# Fitting a helical minibinder to ABC-three component system middle component 2

The surface that the binder covers on ABC-three component system middle component 2, a protein from Pirellulales, is built from helices and adjoining loops that lie far apart in sequence.

The target sequence, which may represent a single domain: MHDAARSSERPHRSGRPFNHPVETGLRSLCVLYEAFPRRYDLQRLVFFDYLIVHSGDAPSGPDSLHPPTPFRSNEFLVRRRLVEDGIRLMLSRCLVDTVVDASGFHYAASESAASFIEALTAPYTQSLRRRAAWIARAFGQMPDSELSDFFNRNLDRWGSEFEFIQEWDSEGSNG

The starting minibinder, 69 residues long: SDEETWDFAEELLEKIAKKYPSEAVEKERKKLKEKRKKGANPAKALLAALLNLDGKVGEEYPEAIEFLR

Structure prediction before any mutation:
């Protein structure tokens, strides 16, 4: 088998000139599209934003799109803001919808998401879509407590200062 | 307005084509013009064009993203 995805997908710095809400928005849009009709709140989308570019940190995950360098620690709080900005951009362009239920605000891919995503042809975008599909399959229906446990077990690789990690499981409980 | 967004998008891709001539950029320019004739959403069309060019737009990419914000 000659899987072009495996031979053409190499760890690299982003091919884009800067990290921007369009990139974080696209990453969340891809996850929401692949997981459709499931809906996710902001917290879960932040977890998935980390995984989609650091997928190699997970067992059996695809190769990571971002380098596994030490500067990855302390990214979580910054990532939350970038993801929120990206979602806001996708909402303003009608690619994502807000859904409200008893537990609060959730996001879902809109009716126009499919045609938008299917028109994207760049290799990096295709790499994001493949990883989003993997996330939807491996983590998409995982209960919050199980997802939190997964992150806690991988704390050193994903940053020790994640607000969600401190909120869900204090350092004392691990130790 | 939609017309202002189309004008911005076409001018930006023309600027990119002059700085970074390529078959990929010309293809995206042609697609943008076709989408304009069909009455597509101009902001989505520009966003898709930029994403399809992936790393080929140089300094114009931040300019386009700021316009879309």
């Amino acid at each position: 088998m000659h899987d072009a995805a495996r031979s053409s997908e190499r760890p690299h710095r982003s091919g884009r000139p800067f990290n921007h809400p369009v990139e974080t928005g696209l990453r969340s849009l891809c996850v929401l599209y692949e997981a459709f009709p499931r809906r996710y709140d902001l917290q879960r989308l932040v977890f998935f934003d980390y995984l989609i570019v650091h997928s190699g940190d997970a067992p059996s995950g695809p190769d990571s799109l971002h380098p596994p360098t030490p500067f990855r620690s302390n990214e979580f709080l910054v990532r939350r803001r970038l993801v929120e900005d990206g979602i806001r951009l996708m909402l303003s362009r009608c690619l994502v919808d807000t859904v409200v239920d008893a537990s609060g605000f959730h996001y879902a891919a809109s009716e126009s998401a499919a045609s938008f995503i299917e028109a994207l042809t760049a290799p990096y975008t295709q790499s994001l879509r493949r990883r989003a599909a993997w996330i939807a399959r491996a983590f998409g229906q995982m209960p919050d407590s199980e997802l939190s446990d997964f992150f806690n077990r991988n704390l050193d690789r994903w940053g020790s200062e994640f607000e969600f990690i401190q909120e869900w499981d204090s350092e004392g409980s691990n130790g | 307005s939609d017309e202002e967004t189309w004008d911005f998008a076409e001018e930006l891709l023309e600027k990119i084509a002059k700085k970074y001539p390529s078959e990929a950029v010309e293809k995206e320019r042609k697609k943008l013009k076709e989408k304009r004739k069909k009455g597509a959403n101009p902001a989505k069309a520009l966003l898709a064009a930029l994403l399809n060019l992936d790393g080929k737009v140089g300094e114009e990419y931040p300019e386009a993203i700021e316009f879309l914000r």

On the target, one stretch supplies Phe18, His20, Val22, Glu23 and Leu26, another Leu89, Ser92, Arg93 and Leu95, and a third Phe116, Ala119 to Ala122, and Tyr124. All structures and changes in binding described here are computational predictions, not experimental observations.

Each step alters the best design so far, called the parent, and is judged against it. The first parent is the starting design, which the model cannot place reliably on the target.

## 1. p.Tyr61Ile

Predicted binding is unchanged by p.Tyr61Ile. The change replaces an aromatic ring and its hydroxyl with a branched aliphatic group, in the binder loop just before helix 4. Neither version has a dependable position on the target, so no contacts can be compared. The parent stays.

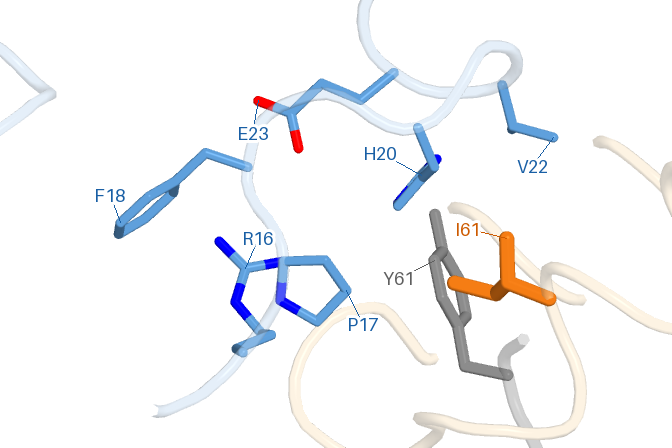
The p.Tyr61Ile site, with the old side chain gray, the new one orange, and target residues including Phe18, His20 and Val22 blue. The close-ups each come from a single predicted structure, whose polar contacts are dashed; the discussion ignores those that don't recur across predictions.

## 2. p.Arg69Lys

With p.Arg69Lys, the design scores about level with the parent. The binder's C-terminal residue keeps its positive charge but exchanges a flat guanidinium group for an amine. Placement remains uncertain, and the change is not kept.

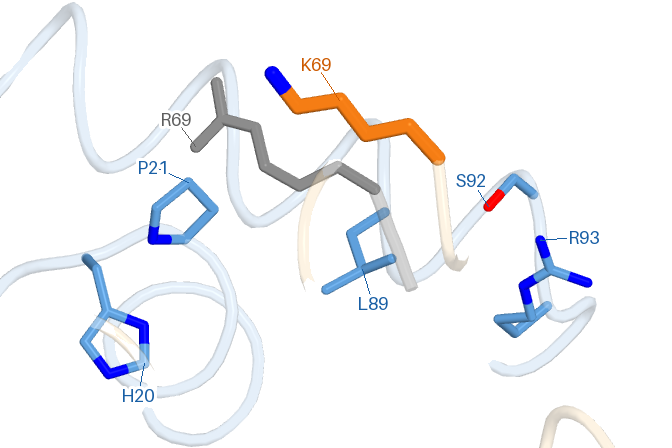
The p.Arg69Lys change, shown with target His20, Pro21, Leu89, Ser92 and Arg93.

## 3. p.Leu47Ile/p.Pro62Glu

The pair p.Leu47Ile/p.Pro62Glu scores below the parent. Binder helix 3 receives a β-branched residue, generally less comfortable in a helix than leucine, while the start of helix 4 trades a rigid proline for an acid. There is no reliable complex to explain the loss or to divide it between the changes, and both are dropped.

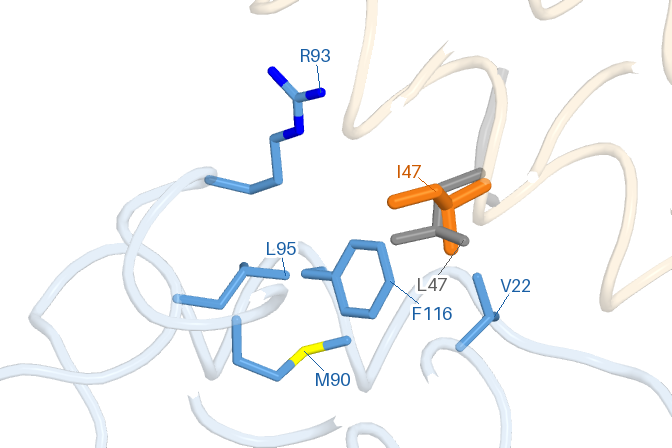
A close view of p.Leu47Ile with target Val22, Met90, Arg93, Leu95 and Phe116.

## 4. p.Leu47Phe

The change p.Leu47Phe is predicted to weaken binding. This helix 3 position remains hydrophobic but now carries a larger, flat ring. Side-chain shape may therefore matter here, although the docking is too uncertain to show how. Leucine stays.

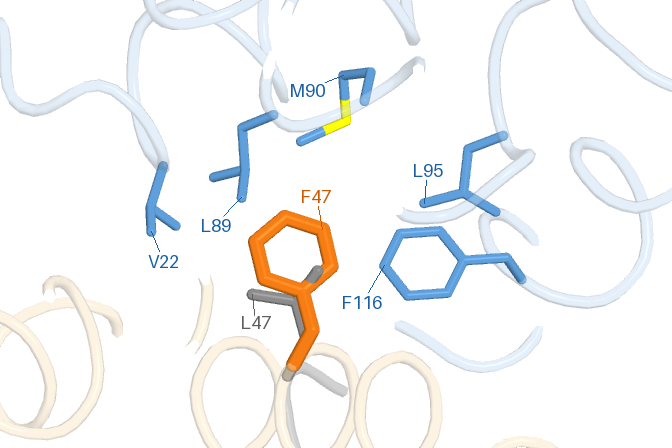
The p.Leu47Phe change among target Val22, Leu89, Met90, Leu95 and Phe116.

## 5. p.Gly55Ser

By the score, p.Gly55Ser is about equal to the parent. Serine adds a small polar side chain and restricts the backbone in the loop after binder helix 3. The binder still finds no settled position, and the parent is retained.

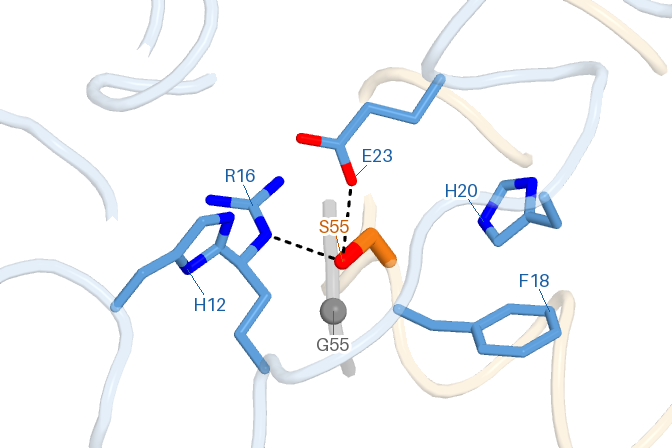
The p.Gly55Ser site with target Phe18, His20 and Glu23, the parent overlaid on the new pose.

## 6. p.Asn52Leu

Predicted binding is reduced by p.Asn52Leu. Near the end of binder helix 3, an amide that can donate and accept hydrogen bonds becomes a hydrocarbon of similar size. The result suggests a use for the polar group, but neither design is placed well enough to identify a partner. Asparagine is kept.

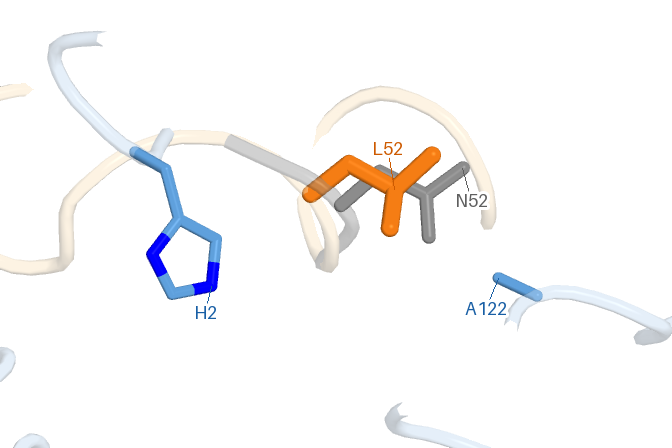
The p.Asn52Leu change with target His2 and Ala122, the parent superposed on the new pose.

## 7. p.Leu51Arg/p.Asp54Glu

The variant p.Leu51Arg/p.Asp54Glu is inferior by the score. It puts a long cationic side chain at a hydrophobic position of binder helix 3 and lengthens an acid in the following loop. The first change is chemically the more drastic, but neither is tested alone and no trustworthy contacts are available. Both are discarded.

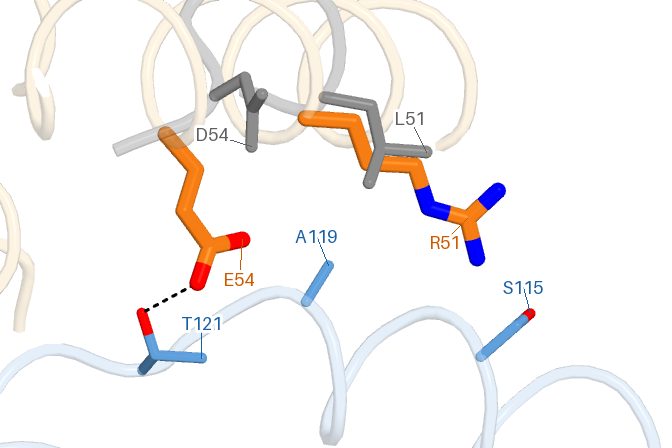
The p.Leu51Arg/p.Asp54Glu pair with target Ser115, Ala119 and Thr121, the parent laid over the new pose.

## 8. p.Leu47Lys

With p.Leu47Lys, the design scores below the parent and is set aside. Lysine brings a charge to this nonpolar position of helix 3, and the binder's placement is again unresolved. Taken with step 4, the outcome suggests that a moderately sized aliphatic residue suits the position better than a ring or a charge.

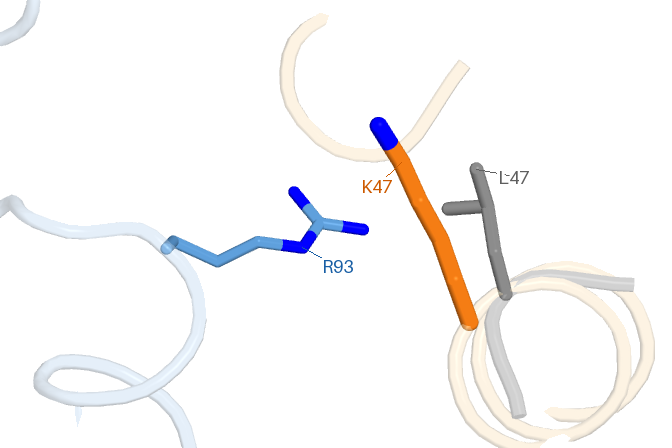
The p.Leu47Lys change and target Arg93, with the parent aligned to the new pose.

## 9. p.Lys44Leu

The p.Lys44Leu variant scores far above the parent. The binder now takes up a well-defined position, in which Leu44, early in helix 3, rests against target Leu95 and Phe116.

These two target residues offer aliphatic and aromatic surface. Leucine can cover it without the cost of stripping water from a charged amine, which plausibly gives the helix an anchor that lysine could not provide. This design becomes the parent.

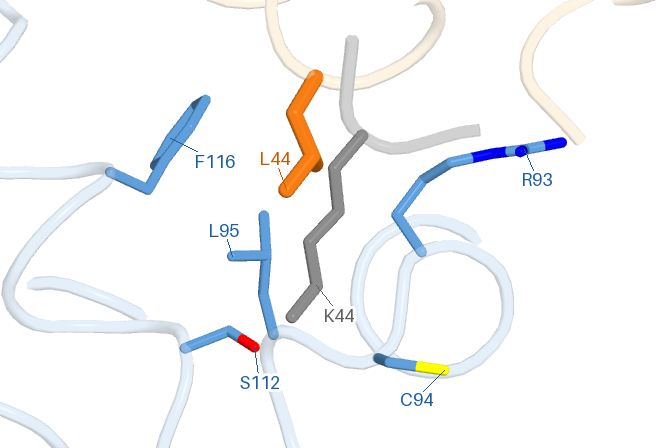
The p.Lys44Leu change with target Arg93, Cys94, Leu95, Ser112 and Phe116.

## 10. p.Ala43Ser

The modelled interface deteriorates with p.Ala43Ser. In the parent, Ala43 of helix 3 lies against target Arg93. Serine preserves that contact and adds a hydrogen bond to the same residue, so the contacts alone do not explain the loss. The new bond may fail to repay the desolvation of the hydroxyl, and serine also favors a helix less than alanine does. Alanine stays.

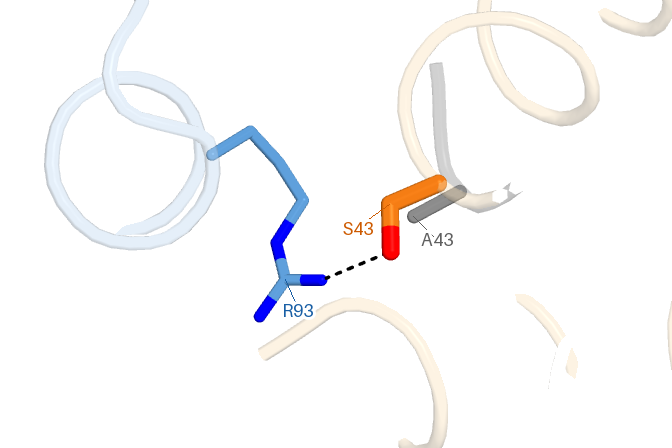
The p.Ala43Ser change beside target Arg93.

## 11. p.Lys56Asp

The charge reversal p.Lys56Asp leaves predicted binding unchanged. Binder Lys56, in the loop between helices 3 and 4, has no persistent partner on the target, and aspartate only grazes target Gly15. The position seems too peripheral for the sign of its charge to matter much. The parent is retained.

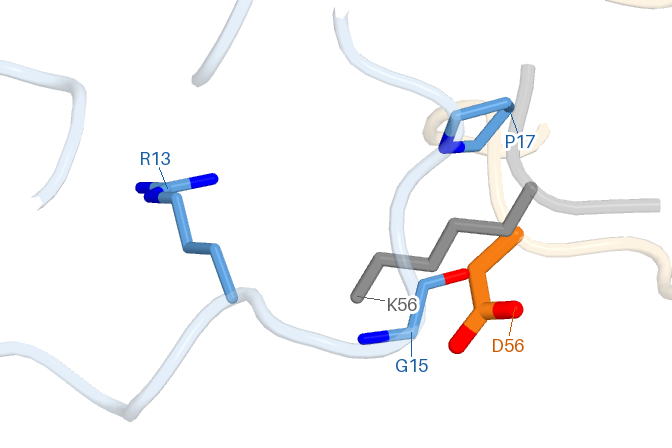
The p.Lys56Asp site with target Arg13, Gly15 and Pro17.

## 12. p.Asn41Asp/p.Ala48Val

Together, p.Asn41Asp/p.Ala48Val are predicted to strengthen binding. Ala48 in binder helix 3 only just reaches target Phe116 and Leu120, whereas valine sits firmly against both and against Ala119. Binder residue 41, in the loop before that helix, makes no lasting contact here as either amide or acid. Elsewhere, binder Leu51 loses its contact with target Val22.

Fuller coverage of a hydrophobic patch by valine's branched side chain is a reasonable explanation, but a contribution from aspartate cannot be excluded. Both changes pass into the new parent.

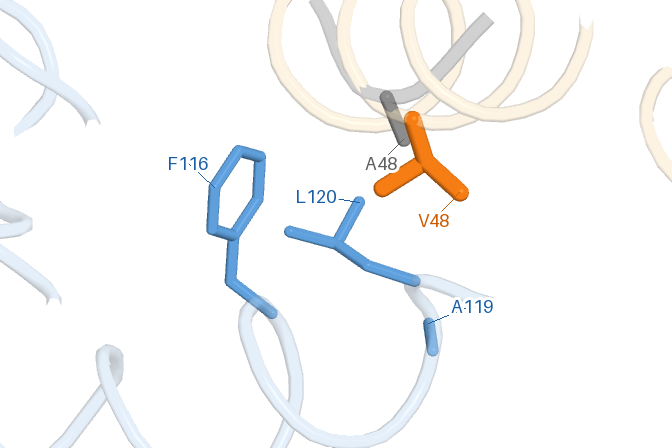
A close view of p.Ala48Val with target Phe116, Ala119 and Leu120.

## 13. p.Gly55Lys/p.Ile65Gly

Predicted binding is greatly reduced by p.Gly55Lys/p.Ile65Gly. In the parent, Ile65 of helix 4 nestles against target His20 and Val22, and glycine gives up both contacts. Lysine at binder loop position 55 brushes target Pro17 and Glu23, where the original glycine had no regular partner, and the binder shifts on the target.

Removing a hydrophobic contact while placing flexible glycine in a helix could well be costly, though this step alone cannot separate the two changes. The parent stands.

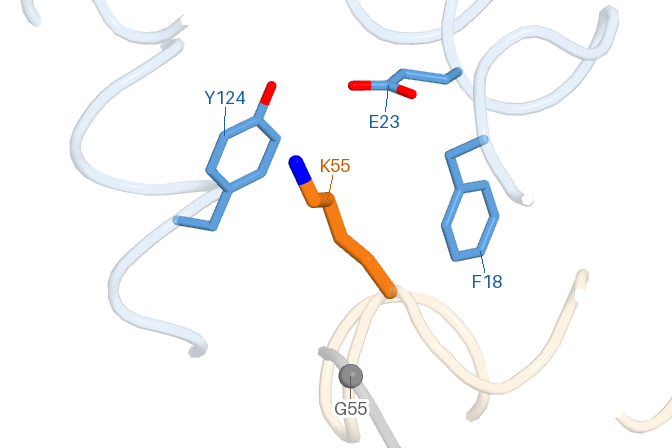
The p.Gly55Lys site with target Phe18, Glu23 and Tyr124, the parent overlaid on the new pose.

## 14. p.Ala43Leu/p.Arg69Lys

The combination p.Ala43Leu/p.Arg69Lys is inferior to the parent by the score. Leucine at binder position 43 meets target Arg93, as alanine does, and finds no additional partner. At the binder's C-terminus, arginine makes glancing contact with target His20, Pro21 and Arg93, while lysine skims only Pro21. Binder Leu51 regains its contact with target Val22.

Extra bulk beside Arg93, the sparser terminal contacts, or both may be responsible. The neutral result of step 2 does not settle the matter, because that design had no defined placement. Neither change is kept.

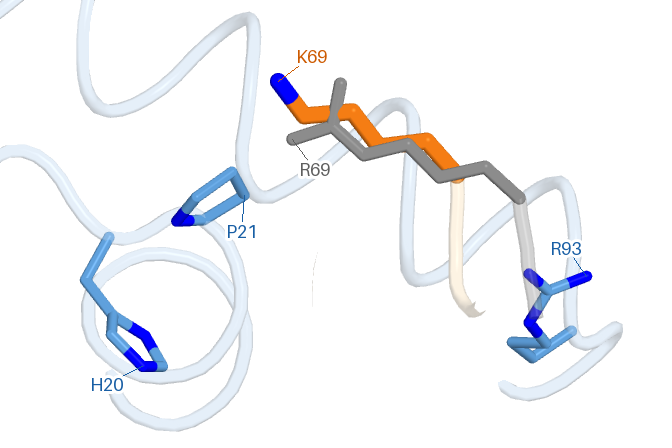
A close view of p.Arg69Lys with target His20, Pro21 and Arg93.

## 15. p.Gly55Lys

On its own, p.Gly55Lys improves the modelled interface. Neither glycine nor lysine at this loop position holds a consistent contact with the target. The binder does shift, however, and its Leu68 gains a backbone hydrogen bond with target Ser92.

The benefit appears indirect, perhaps arising from altered loop conformation or charge. Serine brought no such gain in step 5, although in a different parent. The result also points to p.Ile65Gly as the damaging change in step 13. The Lys55 design becomes the parent.

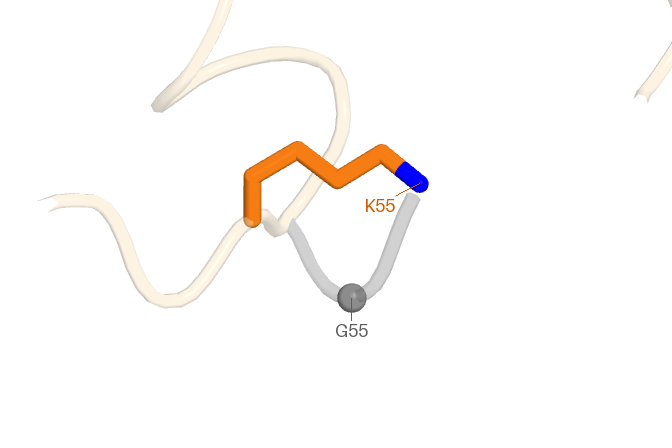
The p.Gly55Lys change, with the parent superposed on the new pose and no target residue near enough to be drawn.

## 16. p.Leu68Ile

The p.Leu68Ile variant scores far below the parent. Leu68, in binder helix 4, lies along target Arg93 and makes a backbone hydrogen bond with Ser92. Isoleucine instead leans on target Leu89, and the backbone bond moves to Arg93. As the binder repositions, its Ala43 gains contact with target Arg93 and its Lys55 forms a salt bridge with target Glu23, but its Ile65 parts from target His20.

Moving the side-chain branch next to the backbone seems to disturb the seating of helix 4, at a cost that the new contacts do not cover. The change is rejected.

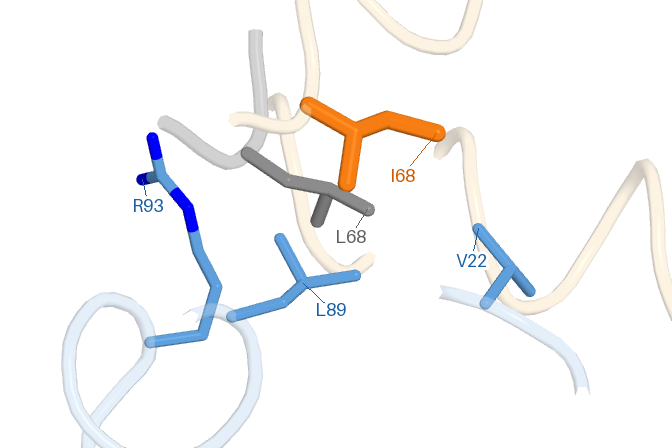
The p.Leu68Ile change with target Val22, Leu89 and Arg93.

## The resulting design

The best design is that of step 15, which carries p.Asn41Asp/p.Lys44Leu/p.Ala48Val/p.Gly55Lys. It scores far above the starting design, and its interface is predicted with confidence.

Its sequence: SDEETWDFAEELLEKIAKKYPSEAVEKERKKLKEKRKKGADPALALLVALLNLDKKVGEEYPEAIEFLR

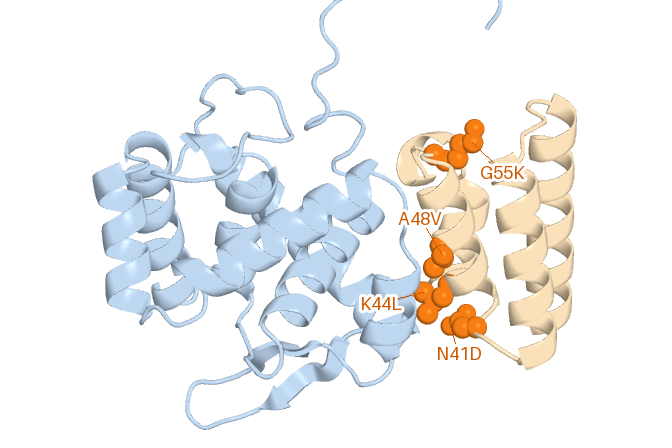
The whole complex, with the target pale blue, the binder pale orange, and side chains that differ from the starting design as orange spheres.

## What the target asks of a binder

The predictions favor a hydrophobic face on binder helix 3. Leu44 covers target Arg93, Leu95 and Phe116, and has the clearest support from a single change. Leu47 meets target Val22 and Phe116, Val48 fits against target Phe116, Ala119 and Leu120, and Leu51 reaches target Leu26 and Leu120. All are aliphatic side chains of moderate size.

Polar residues flank this face in the model. At one end, binder Asp41 forms a salt bridge with target Arg93, a contact absent when the change first appears. At the other, the amide of binder Asn52 hydrogen-bonds to target Thr121 and to the backbone of Ala119 and Thr121. In the following binder loop, Glu59 lies against target Phe18, and lysine is preferred to glycine at position 55 despite having no direct partner.

Helix 4 and the C-terminus complete the interface. The predictions favor a hydrophobic Ile65 against target His20 and Val22, and leucine at position 68 alongside target Arg93. Binder Phe67 and Leu68 make backbone hydrogen bonds with target Arg93 and Ser92, respectively, while binder Arg69 rests on target Leu89.

The same predictions argue against lysine at binder position 44 or 47, phenylalanine at 47, serine at 43, leucine at 52, glycine at 65 and isoleucine at 68. Leucine at 43, isoleucine at 47 and arginine at 51 are suspect, but appear only in paired changes. Overall, the model favors closely fitted nonpolar side chains with polar contacts at their edges, and an added hydrogen bond or salt bridge does not by itself ensure better predicted binding.